# Reading an antibody interface with a bacterial STAS domain protein

The starting design is an antibody Fv that sits against helices and loops of its target, a bacterial STAS domain-containing protein.

Target sequence: MLKITSHHDPVRQDRSLLIEGRLAGPWVEELRTYCRRTCDDQLPCTRIDLSGVTFIDMDGKLLLTQLWQQGMELLASGCLTRCLVEDITKGSRTIPEGRHGDGTTCSRRSGLSQ

Starting design: VH: QVQLQESGPGLVKPSETLSLTCTVSGFPVSNPAWHWVRQAPGKGLEWLGVILKGGRTLYNTPFTSRLTISVDTSKNQFSLKLSSVTAADTAVYYCARDSLFPISHWGQGTLVTVSS VL: EIVLTQSPDFQSVTPKEKVTITCRASQSVSEDLHWYQQKPDQSPKLLIKHADILQSGIPSRFSGSGSGTDFTLTINSLEAEDAATYYCQQSYSSIDTFGQGTKLEIK

Predicted starting complex, target first:
Amino acid sequence: MLKITSHHDPVRQDRSLLIEGRLAGPWVEELRTYCRRTCDDQLPCTRIDLSGVTFIDMDGKLLLTQLWQQGMELLASGCLTRCLVEDITKGSRTIPEGRHGDGTTCSRRSGLSQ
Amino acid sequence: QVQLQESGPGLVKPSETLSLTCTVSGFPVSNPAWHWVRQAPGKGLEWLGVILKGGRTLYNTPFTSRLTISVDTSKNQFSLKLSSVTAADTAVYYCARDSLFPISHWGQGTLVTVSS
Amino acid sequence: EIVLTQSPDFQSVTPKEKVTITCRASQSVSEDLHWYQQKPDQSPKLLIKHADILQSGIPSRFSGSGSGTDFTLTINSLEAEDAATYYCQQSYSSIDTFGQGTKLEIK
């Protein structure tokens, strides 16, 4: 189950999105549909807050990568979501595929540089 | 409101580099995404490439060896360089903005003719 | 690369009639298919985003439908000002592509 909430900022003239739960399976298309219906030229979606996300599959990771590449800022506060954001923002040159593209959980935060 | 304006030479000699600049008004160029699209006379639209967040670029396959898109944040501009041009590169060149998903804002277009 | 094939390439149409233009993608683009109108000597204009979302200021006689590989732009009761070239565009893959265009003329 995925919960999606939008917050209108009248001073900035934009929206931020808060997502909570599982970004996986059919819920990935639900988020994509929500963005298509809610974000427009006059009130663009500029930020997505991932702090409530508990699980993300490969398709969820690919969607978030696409949103980030198009200018949406990804906000994260937990280990899972910070590791995911690092993978997206530091490895965004190509679409992830194959073995390392499971897109689920950051199980380790060993110091690495990119 | 975002406004885009192409500028640059209208005539370029074969084998030289076509160089265009898009001046962005009403929005910071540091916030992606910025596209170049062209249209040969009497022909359809051809997507050339995009510059994304972090300076990442994606180019249409035929142009990967000849095309460079870059951003100048100090002038609020982004640019196109297309090397080794031929008559086949004669077209109207559009700069454009993608405000999440589809291209929604277009410049007026500038004709570039490749001729001796 | 995702190839978009529009049909027809050209159509001469009587005013007030219904017009249908199709766009077929070589592989699924989900709902990330957009329609543009381009009049002579003008920049393209976004009509419909994401298959079926009509843009602000576009007349309600324009509508879109489809998902996956097959998409349709419909103009109900064609007006003289609708004479233009129409393009589909996909933003599903990292490399955007346009269809080859459909030119509409008024009889």
């Amino acid at each position: 189950m995925l919960k999606i909430t939008s917050h209108h900022d009248p001073v900035r003239q934009d929206r931020s999105l808060l997502i909570e739960g599982r970004l996986a399976g059919p819920w990935v298309e639900e988020l994509r549909t929500y963005c298509r219906r809610t974000c427009d030229d006059q009130l663009p979606c500029t930020r997505i807050d991932l702090s409530g996300v508990t699980f993300i599959d490969m398709d969820g990771k690919l969607l978030l990568t696409q949103l980030w590449q198009q200018g949406m800022e990804l906000l994260a506060s937990g280990c899972l979501t910070r590791c995911l954001v690092e993978d997206i923002t530091k490895g965004s040159r190509t679409i992830p595929e194959g073995r390392h593209g499971d897109g689920t959980t950051c199980s380790r935060r060993s110091g690495l540089s990119q | 409101q975002v406004q885009l304006q192409e500028s640059g030479p209208g005539l370029v000699k074969p084998s030289e580099t076509l160089s265009l600049t898009c001046t962005v008004s009403g929005f910071p160029v540091s916030n992606p995404a910025w596209h170049w699209v062209r249209q040969a006379p009497g022909k359809g639209l051809e997507w050339l490439g995009v510059i994304l967040k972090g300076g990442r670029t994606l180019y249409n396959t035929p142009f990967t060896s000849r095309l460079t898109i870059s951003v100048d944040t100090s002038k609020n501009q982004f640019s196109l360089k297309l090397s080794s041009v031929t008559a086949a590169d004669t077209a109207v060149y559009y700069c454009a903005r993608d405000s999440l998903f589809p291209i929604s804002h277009w410049g007026q277009g500038t004709l570039v003719t490749v001729s001796s | 690369e995702i190839v978009l094939t529009q049909s027809p390439d050209f159509q001469s149409v009587t005013p007030k009639e219904k017009v249908t233009i199709t766009c077929r993608a070589s592989q699924s683009v989900s709902e990330d298919l957009h329609w543009y109108q381009q009049k002579p000597d003008q920049s393209p204009k976004l009509l419909i985003k994401h298959a079926d979302i009509l843009q602000s200021g576009i007349p309600s006689r324009f509508s879109g439908s489809g998902s996956g590989t097959d998409f349709t732009l419909t103009i109900n009761s064609l007006e003289a000002e609708d004479a233009a070239t129409y393009y589909c565009q996909q933003s599903y893959s990292s490399i955007d592509t346009f269809g080859q265009g459909t030119k509409l003329e008024i009889k």

Numbering runs sequentially along each chain, not by an antibody scheme. The heavy-chain loops meet the target mainly around L67 to M72 and at C39 and D41, while acidic light-chain residues face target R32, R36 and R37.

All structures and outcomes here are computed, with no experimental confirmation. Each mutant is made from, and compared with, the best design so far, called the incumbent.

## Mutant 1

Q: Heavy-chain F101 rests on target L67, and light-chain H50 on target R36. Should I expect F to V at position 101 and H to D at position 50 to leave binding intact, or alter it?

A: Alter it, much for the worse, in the prediction. The binder cannot be placed reliably, so its new contacts are unknown. Losing aromatic bulk may be the cause, but either change could be responsible. The incumbent stays.

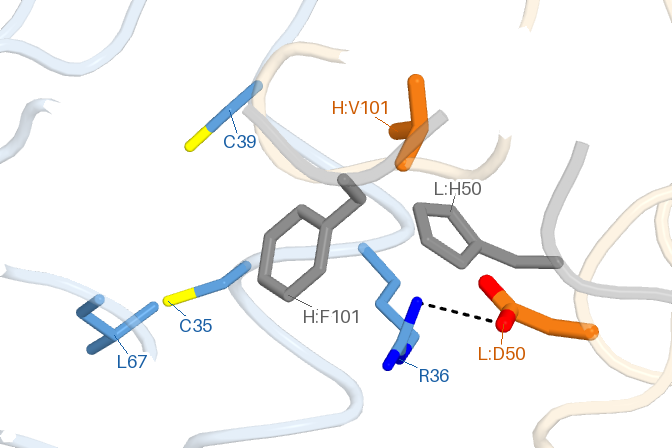
Heavy-chain F to V at position 101 and light-chain H to D at position 50 near target R36 and L67, with old side chains gray, new ones orange and target residues blue. Only one of the repeated predictions is pictured each time, with dashes for its possible hydrogen bonds; the text goes by what most predictions agree on, which may be fewer bonds.

## Mutant 2

Q: Heavy-chain D98 hydrogen-bonds to target Q70, and light-chain S30 grazes target E29 and R36. How do D to G at position 98 and S to E at position 30 alter recognition?

A: Predicted recognition is essentially unchanged, and neither change is kept. Light-chain E30 forms a salt bridge with target R36 but sits near the like-charged target E29, while heavy-chain G98 loses the hydrogen bond. Gains and costs may cancel.

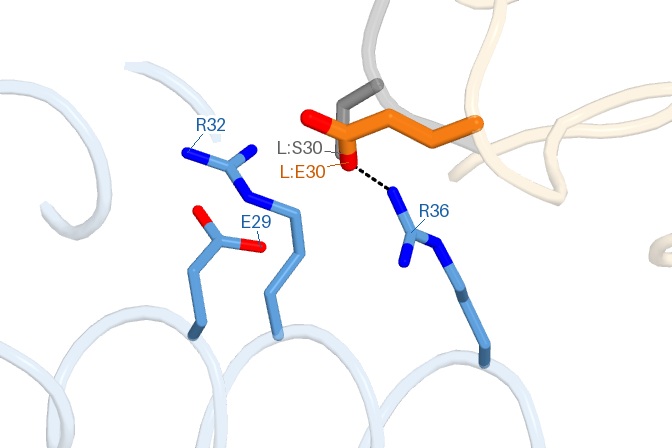
Light-chain S to E at position 30, with target E29, R32 and R36.

## Mutant 3

Q: Heavy-chain L52 lies against target Q69, and light-chain Q55 brushes target D41. Is binding gained or reduced with L to V at position 52 and Q to L at position 55?

A: Reduced, as modelled, so the incumbent stands. No dependable placement emerges. Valine may be too short to reach target Q69, though the light-chain change could also matter.

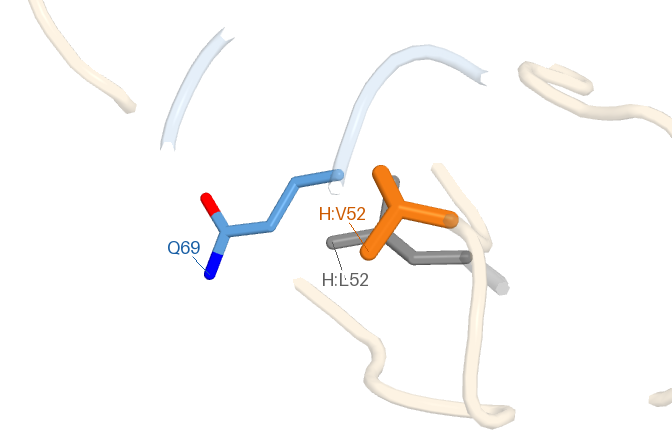
Heavy-chain L to V at position 52, with target Q69.

## Mutant 4

Q: Heavy-chain K53 leans on target W68, and heavy-chain F101 on target L67. Would K to R at position 53 and F to W at position 101 be a gain or a loss for binding?

A: A predicted gain, and this becomes the incumbent. Heavy-chain R53 lies along target W68 and Q69, hydrogen-bonds to the target backbone at Q69 and M72, and forms a salt bridge with target E73. Heavy-chain W101 covers target R32, L63 and L67. Arginine's broad charged group and tryptophan's larger ring plausibly both help, but their shares cannot be separated.

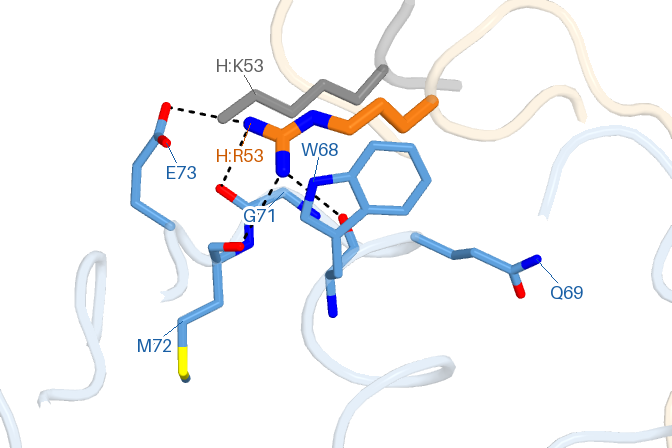
Heavy-chain K to R at position 53, with target W68, Q69, M72 and E73.

## Mutant 5

Q: Heavy-chain P32 sits against target Q70 and G71, and heavy-chain L52 against target Q69. Is the interaction likely to be reinforced by P to T at position 32 and L to H at position 52?

A: No, it is predicted to be undermined, and both changes are dropped. Heavy-chain H52 hydrogen-bonds to the target backbone from Q69 to G71, while heavy-chain T32 finds no lasting contact. The binder shifts and heavy-chain R53 loses its backbone bonds, which may outweigh the new ones.

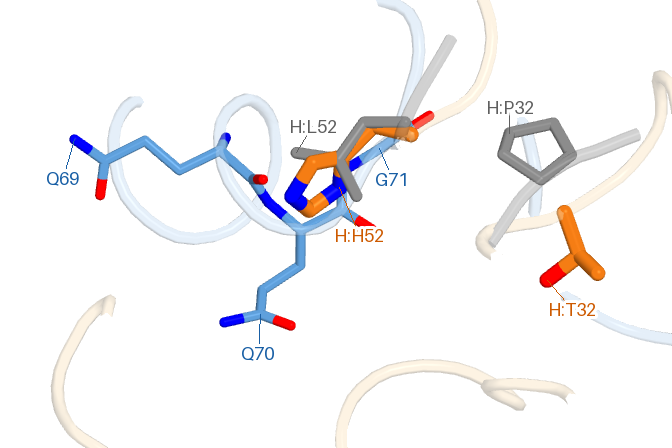
Heavy-chain L to H at position 52 and P to T at position 32, with target Q69, Q70 and G71.

## Mutant 6

Q: Heavy-chain S104 skims target D41, and light-chain K49 hydrogen-bonds to the backbone of target C39. Do S to R at position 104 and K to Y at position 49 compromise recognition?

A: No, computed recognition is about the same, and the incumbent remains. Heavy-chain R104 settles against target D41, perhaps offsetting the lost hydrogen bond. Light-chain Y49 only grazes target R36 and D40.

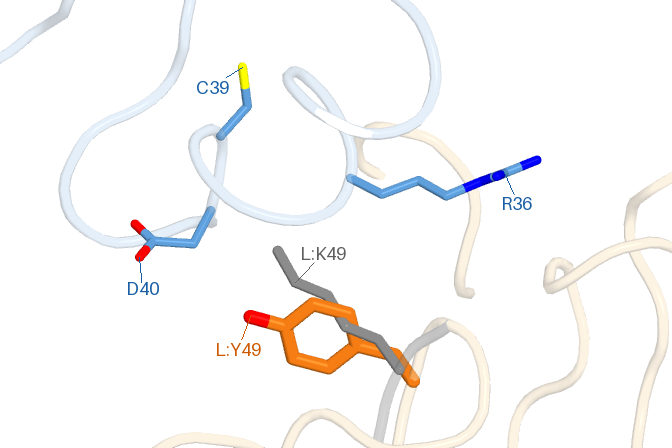
Light-chain K to Y at position 49, with target R36, C39 and D40.

## Mutant 7

Q: Heavy-chain P32 rests on target Q70 and G71, and heavy-chain S99 brushes target D41. Should I expect P to G at position 32 and S to G at position 99 to leave binding intact, or alter it?

A: Alter it, for the worse, as modelled, so neither is kept. Heavy-chain G32 has no stable partner, and heavy-chain G99 skims target D40, D41 and P44. The binder moves, and heavy-chain R53 loses its bond to target M72. Glycines in both loops may loosen them too much.

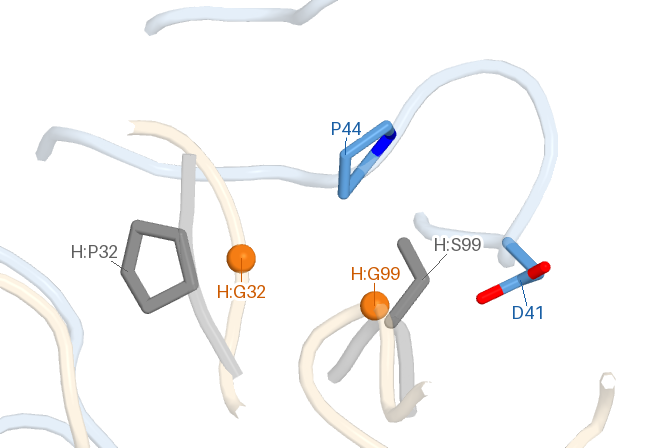
Heavy-chain P to G at position 32 and S to G at position 99, with target D41 and P44.

## Mutant 8

Q: Light-chain H50 lies against target R36, while light-chain S91 has no regular target contact. How do H to Q at position 50 and S to E at position 91 alter recognition?

A: Recognition is predicted to stay about level, and the incumbent holds. Light-chain Q50 stays on target R36 and hydrogen-bonds to target T33. Light-chain E91 gains a salt bridge to target R36 as light-chain E31 loses its own, suggesting a simple exchange of partners.

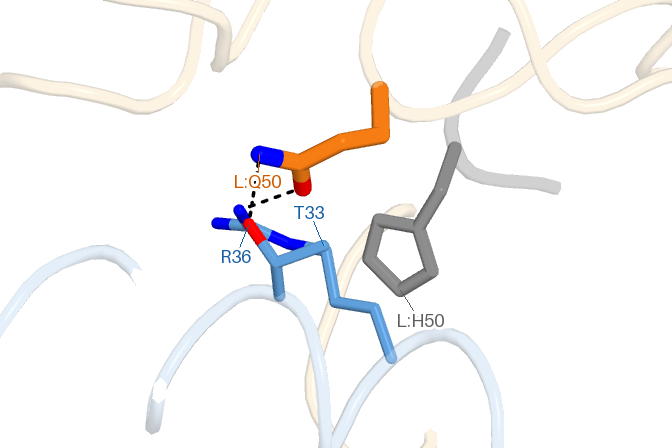
Light-chain H to Q at position 50, with target T33 and R36.

## Mutant 9

Q: Light-chain D52 forms a salt bridge with target R37, which light-chain I53 also presses against. Is binding gained or reduced with D to T at position 52 and I to Q at position 53?

A: Reduced, in the prediction, and the changes are set aside. Light-chain T52 makes no lasting contact, and light-chain Q53 only brushes target R36 and R37. Losing both charge pairing and packing at target R37 is the likely cost.

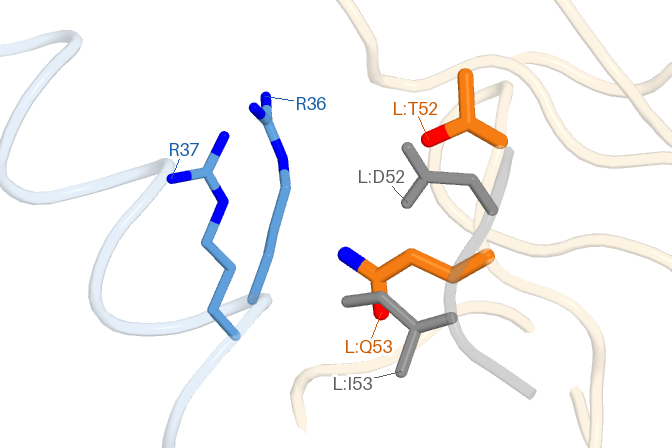
Light-chain D to T at position 52 and I to Q at position 53, with target R36 and R37.

## Mutant 10

Q: Heavy-chain D98 now only grazes target Q70, and light-chain D96 has no stable target partner. Would D to G at position 98 and D to E at position 96 be a gain or a loss?

A: Neither one: modelled binding is about the same, and the incumbent stays. Heavy-chain G98 still grazes target Q70 and light-chain E96 remains unengaged, so both side chains probably contribute little.

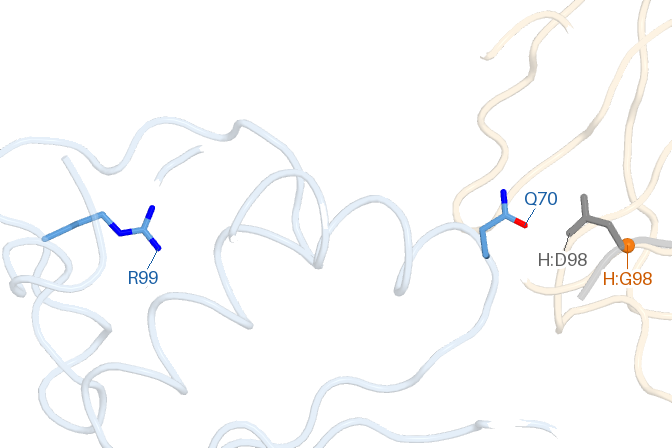
Heavy-chain D to G at position 98, with target Q70 and R99.

## Mutant 11

Q: Heavy-chain P32 meets target Q70 and G71, and heavy-chain R53 engages target W68, Q69, M72 and E73. Is the interaction likely to be reinforced by P to N at position 32 and R to F at position 53?

A: No, it is predicted to be severely undermined, and the incumbent remains. The binder has no trustworthy placement. Phenylalanine cannot supply arginine's charge or side-chain hydrogen bonds, a plausible cause, although the asparagine may contribute.

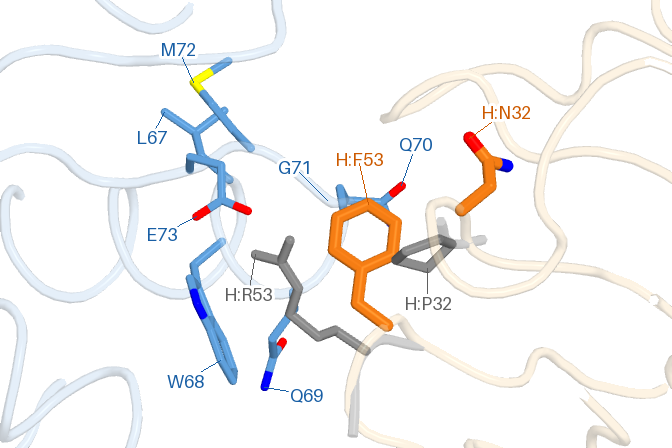
Heavy-chain R to F at position 53 and P to N at position 32, with target L67 through E73.

## Mutant 12

Q: Heavy-chain R53 engages target W68, Q69, M72 and E73, and heavy-chain W101 covers target R32, L63 and L67. Do R to Q at position 53 and W to D at position 101 compromise recognition?

A: Yes, computed recognition is badly compromised, and neither change is kept. No reliable arrangement emerges. Glutamine lacks the charge to pair with target E73, and aspartate presumably suits the target's leucines poorly.

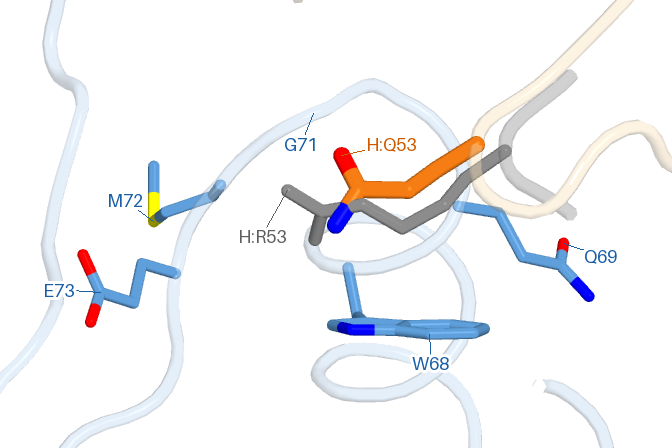
Heavy-chain R to Q at position 53, with target W68, Q69, M72 and E73.

## Mutant 13

Q: Heavy-chain L52 rests on target Q69, and light-chain S94 has no consistent target contact. Should I expect L to Y at position 52 and S to G at position 94 to leave binding intact, or alter it?

A: Alter it, for the worse, by prediction, so the incumbent stands. Heavy-chain Y52 still rests on target Q69, light-chain G94 stays unengaged, and heavy-chain D98 regains its hydrogen bond to target Q70. These contacts do not explain the decline.

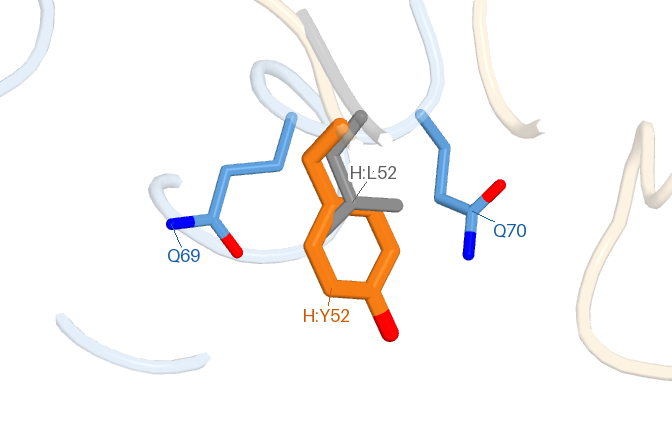
Heavy-chain L to Y at position 52, with target Q69 and Q70.

## Mutant 14

Q: Heavy-chain D98 lightly touches target Q70, and heavy-chain S99 skims target D41. How do D to S at position 98 and S to Q at position 99 alter recognition?

A: Predicted recognition improves, making this the incumbent. Heavy-chain S98 keeps the light touch, while heavy-chain Q99 hydrogen-bonds to the backbone of target C45. Glutamine's longer reach may help, though neither change is tested alone.

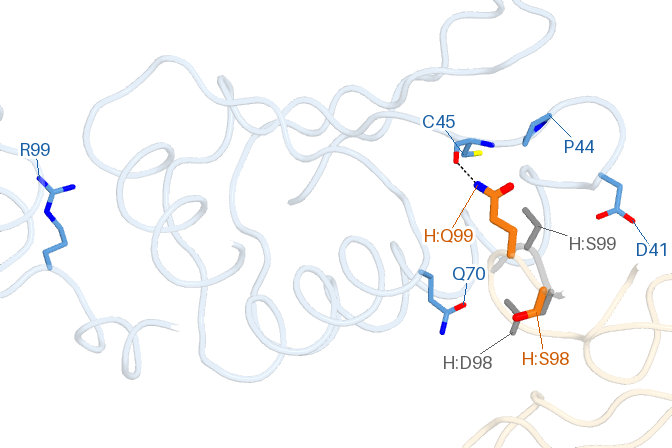
Heavy-chain D to S at position 98 and S to Q at position 99, with target D41, C45 and Q70.

## Mutant 15

Q: Heavy-chain P32 sits against target Q70 and G71, and heavy-chain R56 brushes target Q69. Is binding gained or reduced with P to G at position 32 and R to S at position 56?

A: Gained, as modelled, and both changes are kept. Heavy-chain G32 and S56 only graze target Q69. Heavy-chain S98 and the heavy-chain L100 backbone gain hydrogen bonds to target Q70, while others disappear, including that from heavy-chain Q99 to target C45. The loops may settle more favorably, but the contacts give no clear explanation. The same glycine appears in mutant 7, so its value may depend on the accompanying changes.

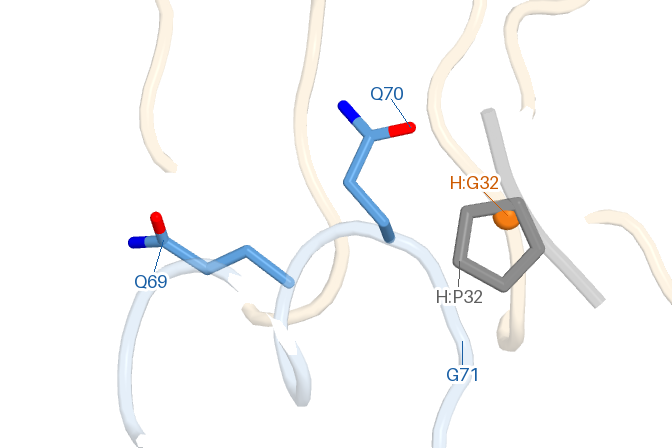
Heavy-chain P to G at position 32, with target Q69, Q70 and G71.

## The resulting design

Mutant 15 is the best overall, with a confidently modelled interface and far better predicted binding than the start. It carries the changes of mutants 4, 14 and 15, giving heavy-chain G32, R53, S56, S98, Q99 and W101.

Final design: VH: QVQLQESGPGLVKPSETLSLTCTVSGFPVSNGAWHWVRQAPGKGLEWLGVILRGGSTLYNTPFTSRLTISVDTSKNQFSLKLSSVTAADTAVYYCARSQLWPISHWGQGTLVTVSS VL: EIVLTQSPDFQSVTPKEKVTITCRASQSVSEDLHWYQQKPDQSPKLLIKHADILQSGIPSRFSGSGSGTDFTLTINSLEAEDAATYYCQQSYSSIDTFGQGTKLEIK

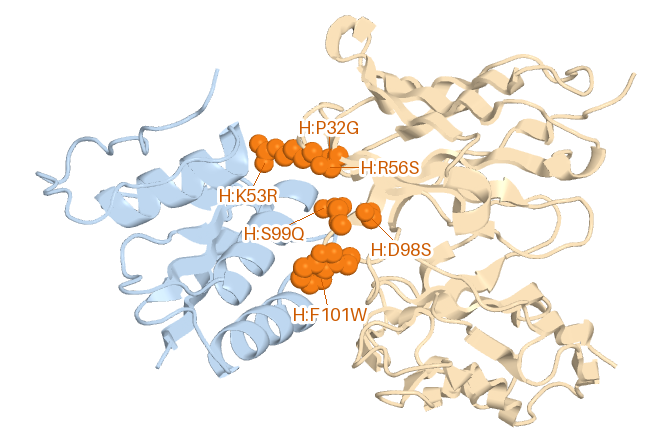
The whole final complex, with the target pale blue, the binder pale orange and side chains that differ from the start as orange spheres.

## What this target wants from a binder

Because the changes come in pairs, preferences at single positions are inferences. The predictions favor arginine at heavy-chain position 53, meeting target W68, E73 and the nearby backbone, and a large aromatic at heavy-chain position 101, covering target L63 and L67. Leucine appears to suit heavy-chain position 52, since every mutant replacing it fares worse. Heavy-chain S98 and L100 engage target Q70, and the leucine also lies against target C39 and L67.

Opposite target R36 and R37, the predictions favor keeping acidic light-chain E31, D32 and D52, with light-chain I53 for packing. Extra acids near target R36 bring no evident gain, and light-chain position 50 tolerates glutamine as well as histidine.

The predictions argue against removing the positive charge at heavy-chain position 53, placing a small or acidic residue at heavy-chain position 101, combining glycines at heavy-chain positions 32 and 99, or stripping target R37 of its light-chain partners.